# Fitting a helical minibinder to a DUF3782 domain-containing protein

The binding site on this DUF3782 domain-containing protein posed a problem of mixed chemistry. Aliphatic and aromatic side chains lay among polar and charged ones along an extended helical surface and its neighbouring loops. A binder had to cover nonpolar surface without leaving buried polar groups short of partners.

Target sequence: MTEQITIQDIYALFRESEQQRQEYQRIAEQEMADLRKIVAQTNKQVGGLTSRWGEFVENLIKPAAAKLFKEQGIDVHHTALRVDAQDEKGSIEIDILVENTNEVVAIEVKSHLEVRDIKRFLQTLERFKEAFPKYQNYKLYGAVAGIKIDERSDLFATQEGLFVIAPAGDSVIIANSQILEPRIW

Starting minibinder, 66 residues: SEEAEKLKKKAKEKLKELKELISDMEFLFDNGFNLSPKKFNELGKAVIDTNEEVNKYLERAEKAAQ

All structures and binding outcomes described here were computational predictions rather than measurements. Each variant was built on, and compared with, the best design so far, termed the template. Residues belong to the two-helix binder unless identified as the target's.

## 1. F29L/G44M

F29L/G44M ranked about level with the starting design, which remained the template. Where glycine had only grazed target W53, M44 reached target L49, T50, W53 and I147. The smaller L29 kept target R52 but lost target L49 and W53, so a gain and a loss may have cancelled.

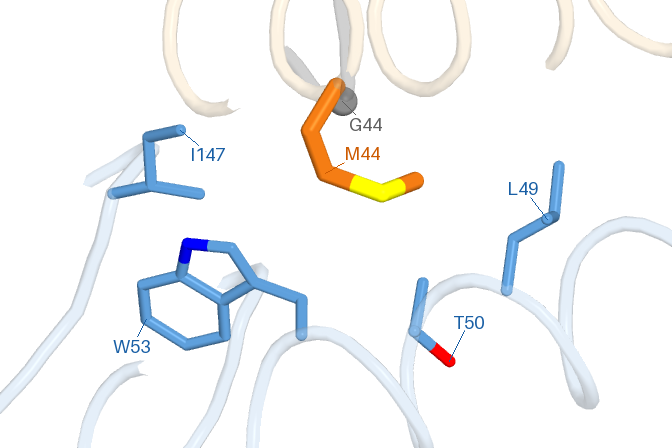
G44M beside target L49, T50, W53 and I147, with the old residue in gray, the new in orange and target residues in blue. Each close-up shows one of several predicted models, with close polar atoms joined by dashes; some don't hold up in repeat predictions, and the text doesn't count them.

## 2. F40A/K45R/L58F

Predicted binding was essentially unchanged by F40A/K45R/L58F, and the variant was set aside. In helix 2, A40 still touched target F56, R45 hydrogen-bonded to the backbone of target I147, and F58 added target M32. Loss of the salt bridge between D30 and target R52 may have offset these additions.

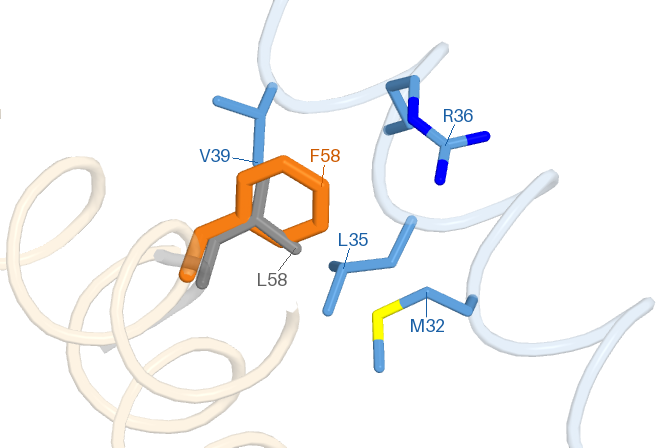
L58F beside target M32, L35, R36 and V39.

## 3. E26Y/G44F/L58D

E26Y/G44F/L58D ranked far lower than the template. Y26 gained a hydrogen bond to the backbone of target Q45, and F44 filled space beside target W53. D58 paired with target R36 but abandoned target L35. A carboxylate among nonpolar residues was a plausible cost, as was the bulk of F44, near which I48 lost target W53 and H112.

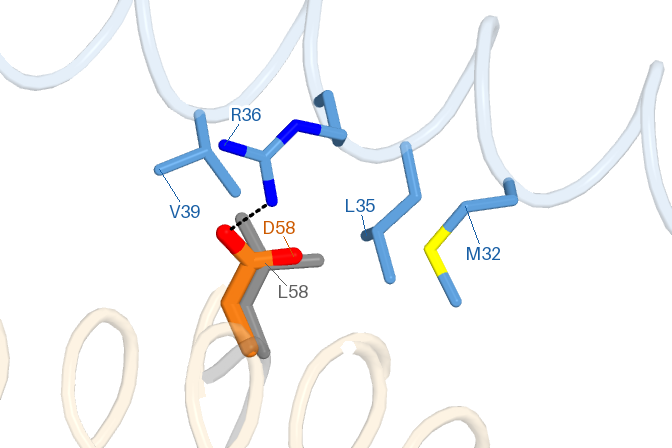
L58D with target M32, L35, R36 and V39.

## 4. G44M/I48L

G44M/I48L was predicted to strengthen binding and became the template. M44 again occupied the space glycine had left beside target L49, T50, W53 and I147. One turn along helix 2, position 48 exchanged target T50, W53 and H112 for target S111 and I147, keeping target K148. Flexible methionine and leucine appeared to share this surface well, although their contributions were not separated.

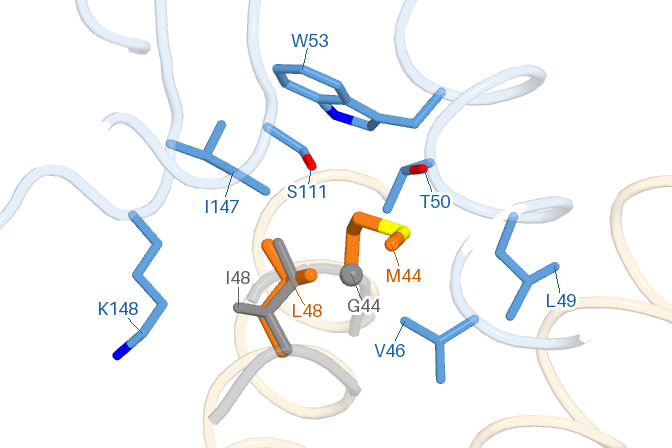
G44M and I48L among target L49, T50, W53, S111, I147 and K148.

## 5. E26K/G32V

The E26K/G32V variant was predicted to bind worse. Position 26 stayed at the fringe of the interface, and loop position 32 made no lasting contact before or after. F29 lost its backbone hydrogen bond to target R52. Reversing a charge near that arginine may have been unfavorable, but direct contacts explained little.

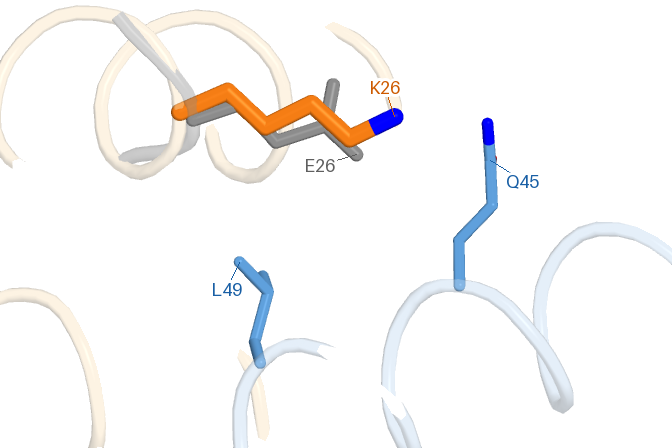
E26K near target Q45 and L49.

## 6. F29L/S36P

F29L/S36P ranked lower than the template. Leucine retained target R52 but no longer reached target L49, while proline, like the loop serine it replaced, merely brushed target D170. Reduced nonpolar coverage or a stiffer loop could have been responsible.

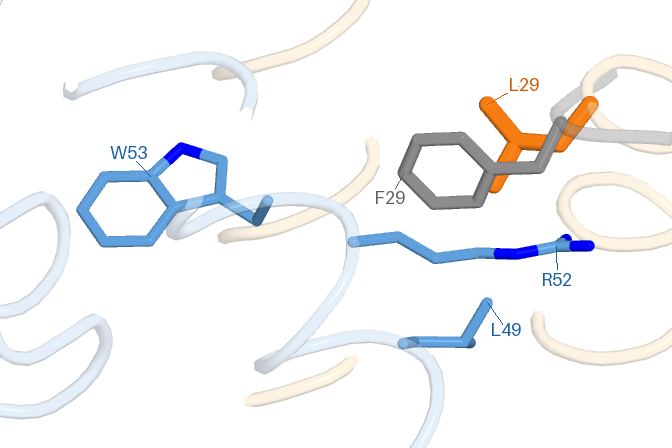
F29L beside target L49, R52 and W53.

## 7. P37W/M44F

Together, P37W/M44F were predicted to weaken binding. W37 added target W53, V57 and S171, and F44 added target S111 to methionine's partners. However, N41 lost its hydrogen bond to target W53, and L48 lost target I147, suggesting that the larger rings disturbed their neighbours' fit.

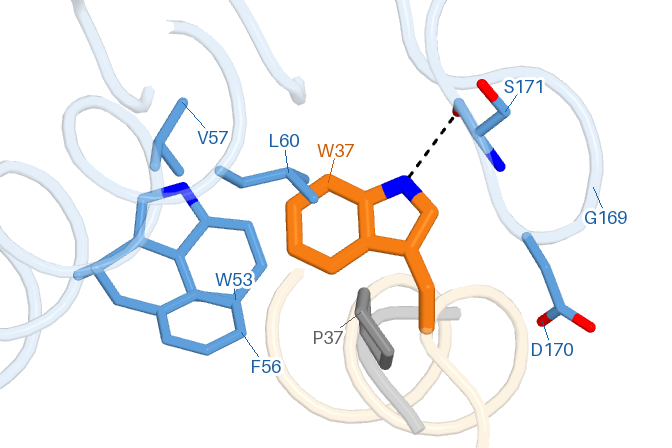
P37W among target W53, F56, V57, L60, D170 and S171.

## 8. M44I/L58S

A lower rank followed M44I/L58S. The shorter, β-branched isoleucine held target W53 and I147 but missed target L49 and T50. Serine gave up leucine's packing against target L35, R36 and V39. Both positions probably needed more nonpolar reach.

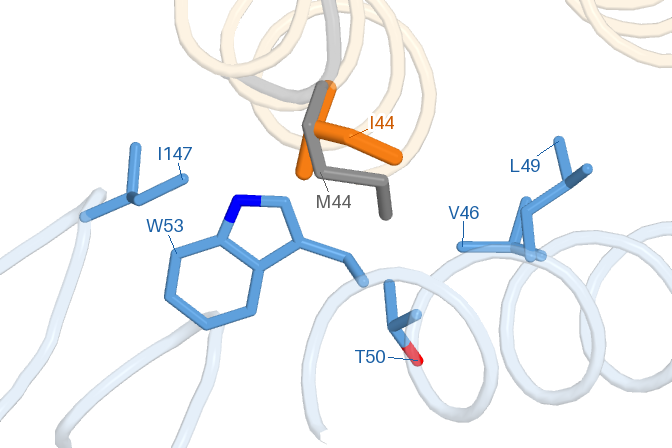
M44I with target L49, T50, W53 and I147.

## 9. L58K/E62Q

L58K/E62Q left the ranking about the same and was not carried forward. K58 lay against target M32, L35 and V39, its methylene chain presumably standing in for leucine. Q62 replaced a salt bridge to target R36 with simple packing, suggesting that this ion pair was dispensable here.

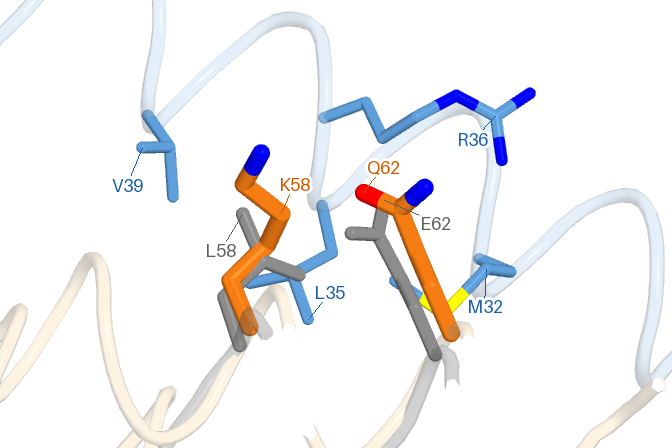
L58K and E62Q beside target M32, L35, R36 and V39.

## 10. F29Y/E52S

F29Y/E52S was predicted to bind worse than the template. Tyrosine traded target L49 for target W53, and the short, neutral S52 could not maintain glutamate's salt bridge with target K148. Either the altered ring packing or the lost charge pair might have accounted for the decline.

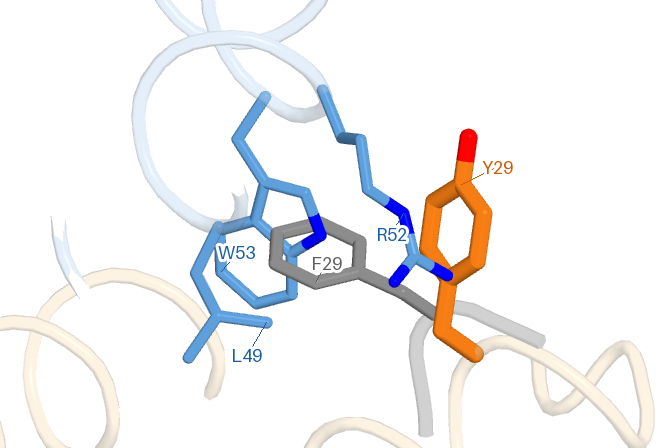
F29Y with target L49, R52 and W53.

## 11. F29L/M44G

The F29L/M44G combination ranked lower. L29 again lost target L49, and glycine removed methionine's packing on target L49, T50, W53 and I147. M25 and L48 picked up target W53, apparently without making good the deficit.

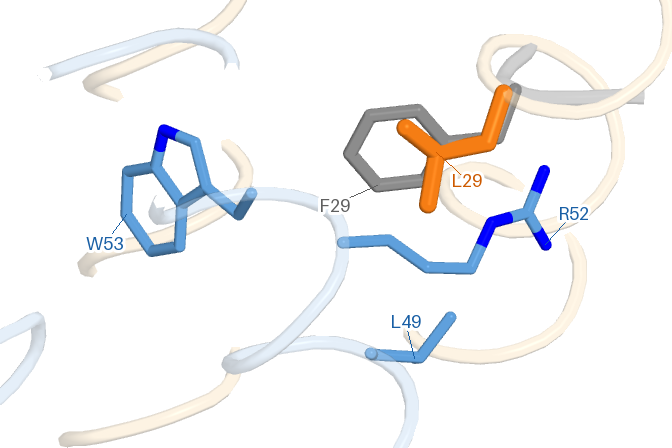
F29L near target L49, R52 and W53.

## 12. L18Y/P37I

L18Y/P37I was predicted to weaken binding greatly. Y18 turned a marginal position into one that touched target T42 and hydrogen-bonded to target Q45, while I37 lost proline's contact with target D170. L15 and I22 also parted from target T42 and L49, respectively, so the substitutions may have unsettled helix 1.

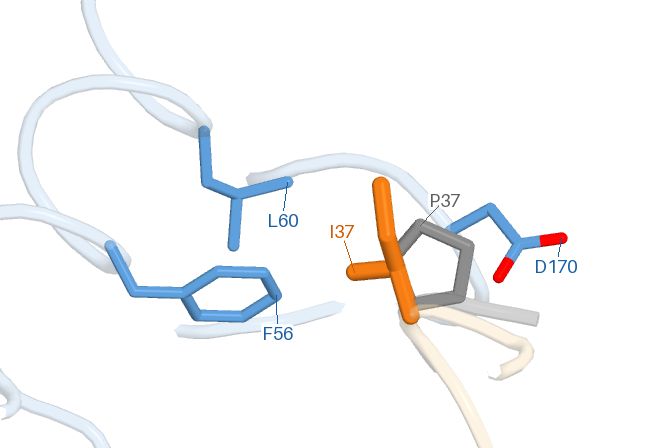
P37I beside target F56, L60 and D170, with the old binder laid onto the new pose.

## 13. K8M/G32V/K45L

K8M/G32V/K45L ranked higher and was adopted as the template. M8 replaced a salt bridge to target E31 with packing and retained target M32 and L35. L45 settled against target I147 and K148, where lysine had made little contact, plausibly adding nonpolar burial while removing a like charge. V32 still lacked a stable target partner, and no substitution could be credited alone.

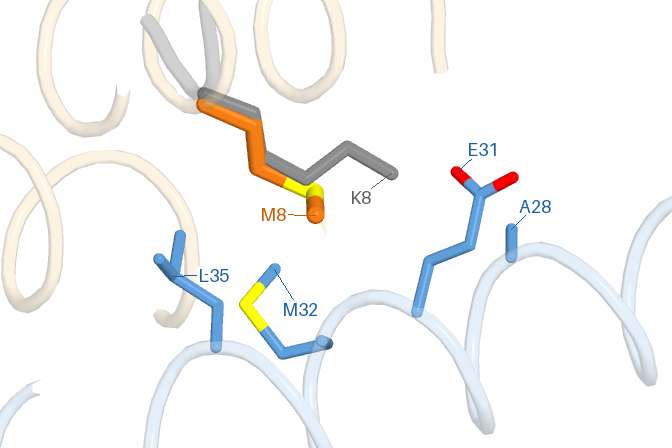
K8M among target A28, E31, M32 and L35.

## 14. L15N/E26L/E52Y

Much worse binding was predicted for L15N/E26L/E52Y. N15 hydrogen-bonded to target T42 but lost leucine's contact with target I38, and Y52 forfeited the salt bridge to target K148 without finding another partner. These losses probably outweighed the new packing of L26 on target L49.

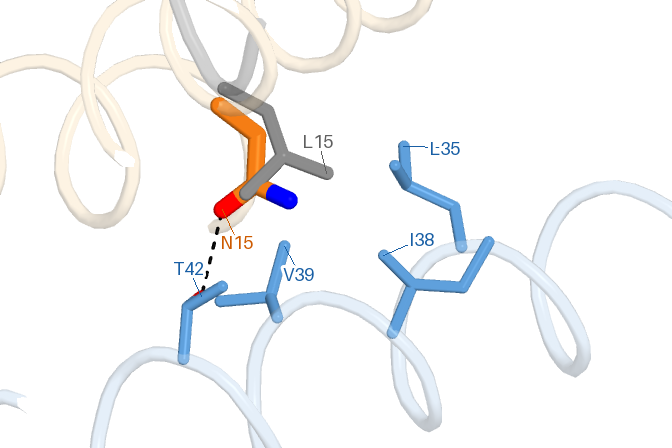
L15N with target L35, I38, V39 and T42.

## 15. L15S/F29W/P37H

L15S/F29W/P37H ranked far below the template. Serine surrendered packing against target I38 and T42, and tryptophan, despite its size, lost target L49. H37 kept proline's partners and added hydrogen bonds to target D170, which seemingly could not compensate for poorer coverage along helix 1.

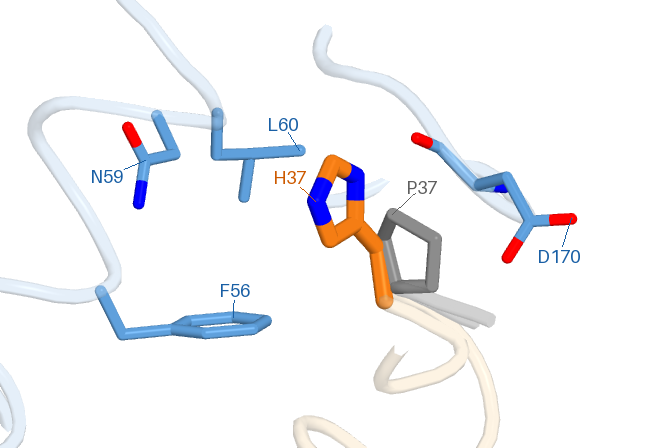
P37H beside target F56, N59, L60 and D170.

## 16. F29L/K38E/L45D

F29L/K38E/L45D was predicted to weaken binding sharply. L29 lost target L49, E38 lost the backbone hydrogen bond to target D170, and N41 no longer bonded to target W53. D45 formed a salt bridge with target K148 but relinquished target I147, suggesting that an ion pair was a poor replacement for leucine's packing.

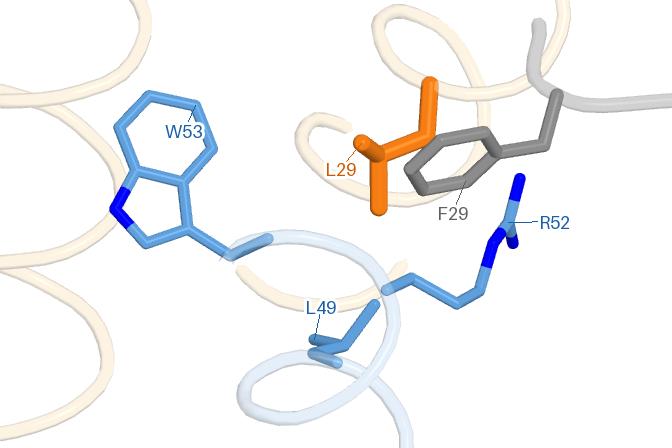
F29L alongside target L49, R52 and W53.

## 17. K38E/M44G

With K38E/M44G, the design ranked far lower. E38 kept the backbone hydrogen bond to target D170 but brought a negative charge close to that aspartate, while glycine vacated methionine's place beside target W53. Repulsion and lost packing probably both contributed.

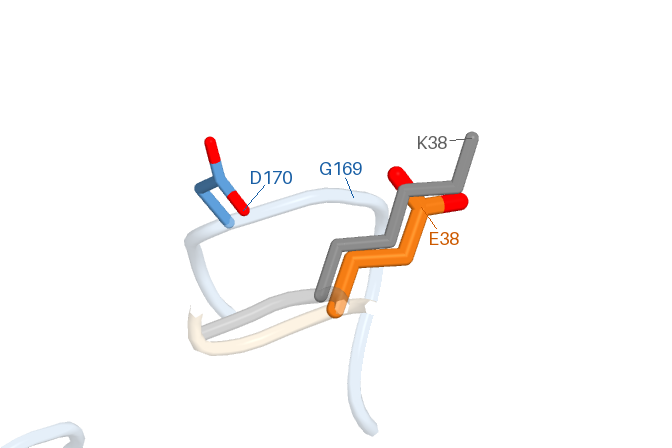
K38E near target G169 and D170.

## 18. M25Q/F40I

M25Q/F40I was predicted to bind better and became the template. Q25 preserved methionine's contact with target L49, while I40 kept target F56 and released target W53. F29 now reached target F56 as well. The smaller residue at 40 may have made room for that ring, although its effect was not isolated from that of M25Q.

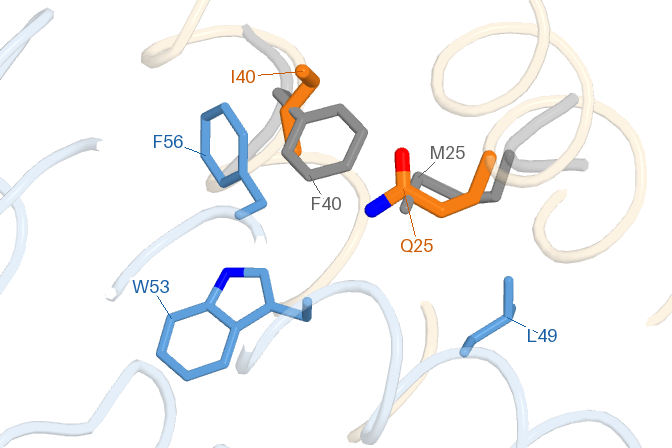
M25Q and F40I with target L49, W53 and F56.

## The final design and the preferences of the site

Variant 18 was the best design overall and ranked far higher than the start, carrying K8M/M25Q/G32V/F40I/G44M/K45L/I48L.

Final sequence: SEEAEKLMKKAKEKLKELKELISDQEFLFDNVFNLSPKKINELMLAVLDTNEEVNKYLERAEKAAQ

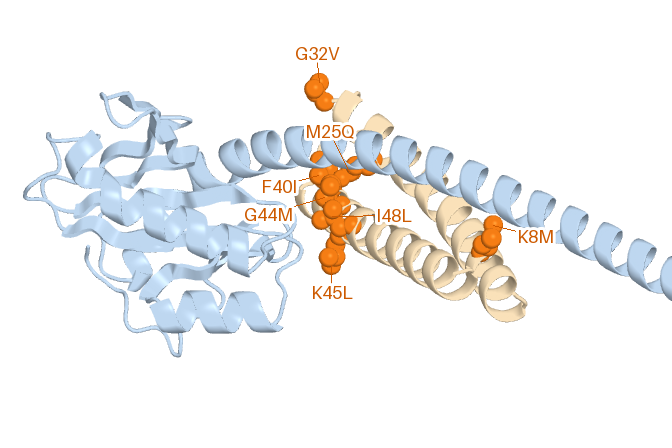
The final complex, with the target in pale blue, the binder in pale orange and side chains that differ from the start as orange spheres.

Because substitutions were tested in groups, preferences at single positions remained inferences. The predictions favored a nonpolar centre around target L49, W53 and F56, built from phenylalanine at 29, compact proline at 37, isoleucine at 40 and flexible methionine at 44. Leucines at 45 and 48 covered the target loops at S111, I147 and K148. M8, L15 and a long or bulky side chain at 58 extended the packing along target M32 to T42.

Polar contacts framed this surface: N41 with target W53, N51 and N55 with target N43, D30 with target R52, and D49 and E52 with target K148. The predictions disfavored variants with short polar residues at 15 or 58, acidic residues at 38 or 45, larger residues at 37, or replacements for E26, M44 or E52. Overall, they favored filling nonpolar gaps while preserving neighbouring contacts over adding hydrogen bonds or salt bridges at the expense of packing.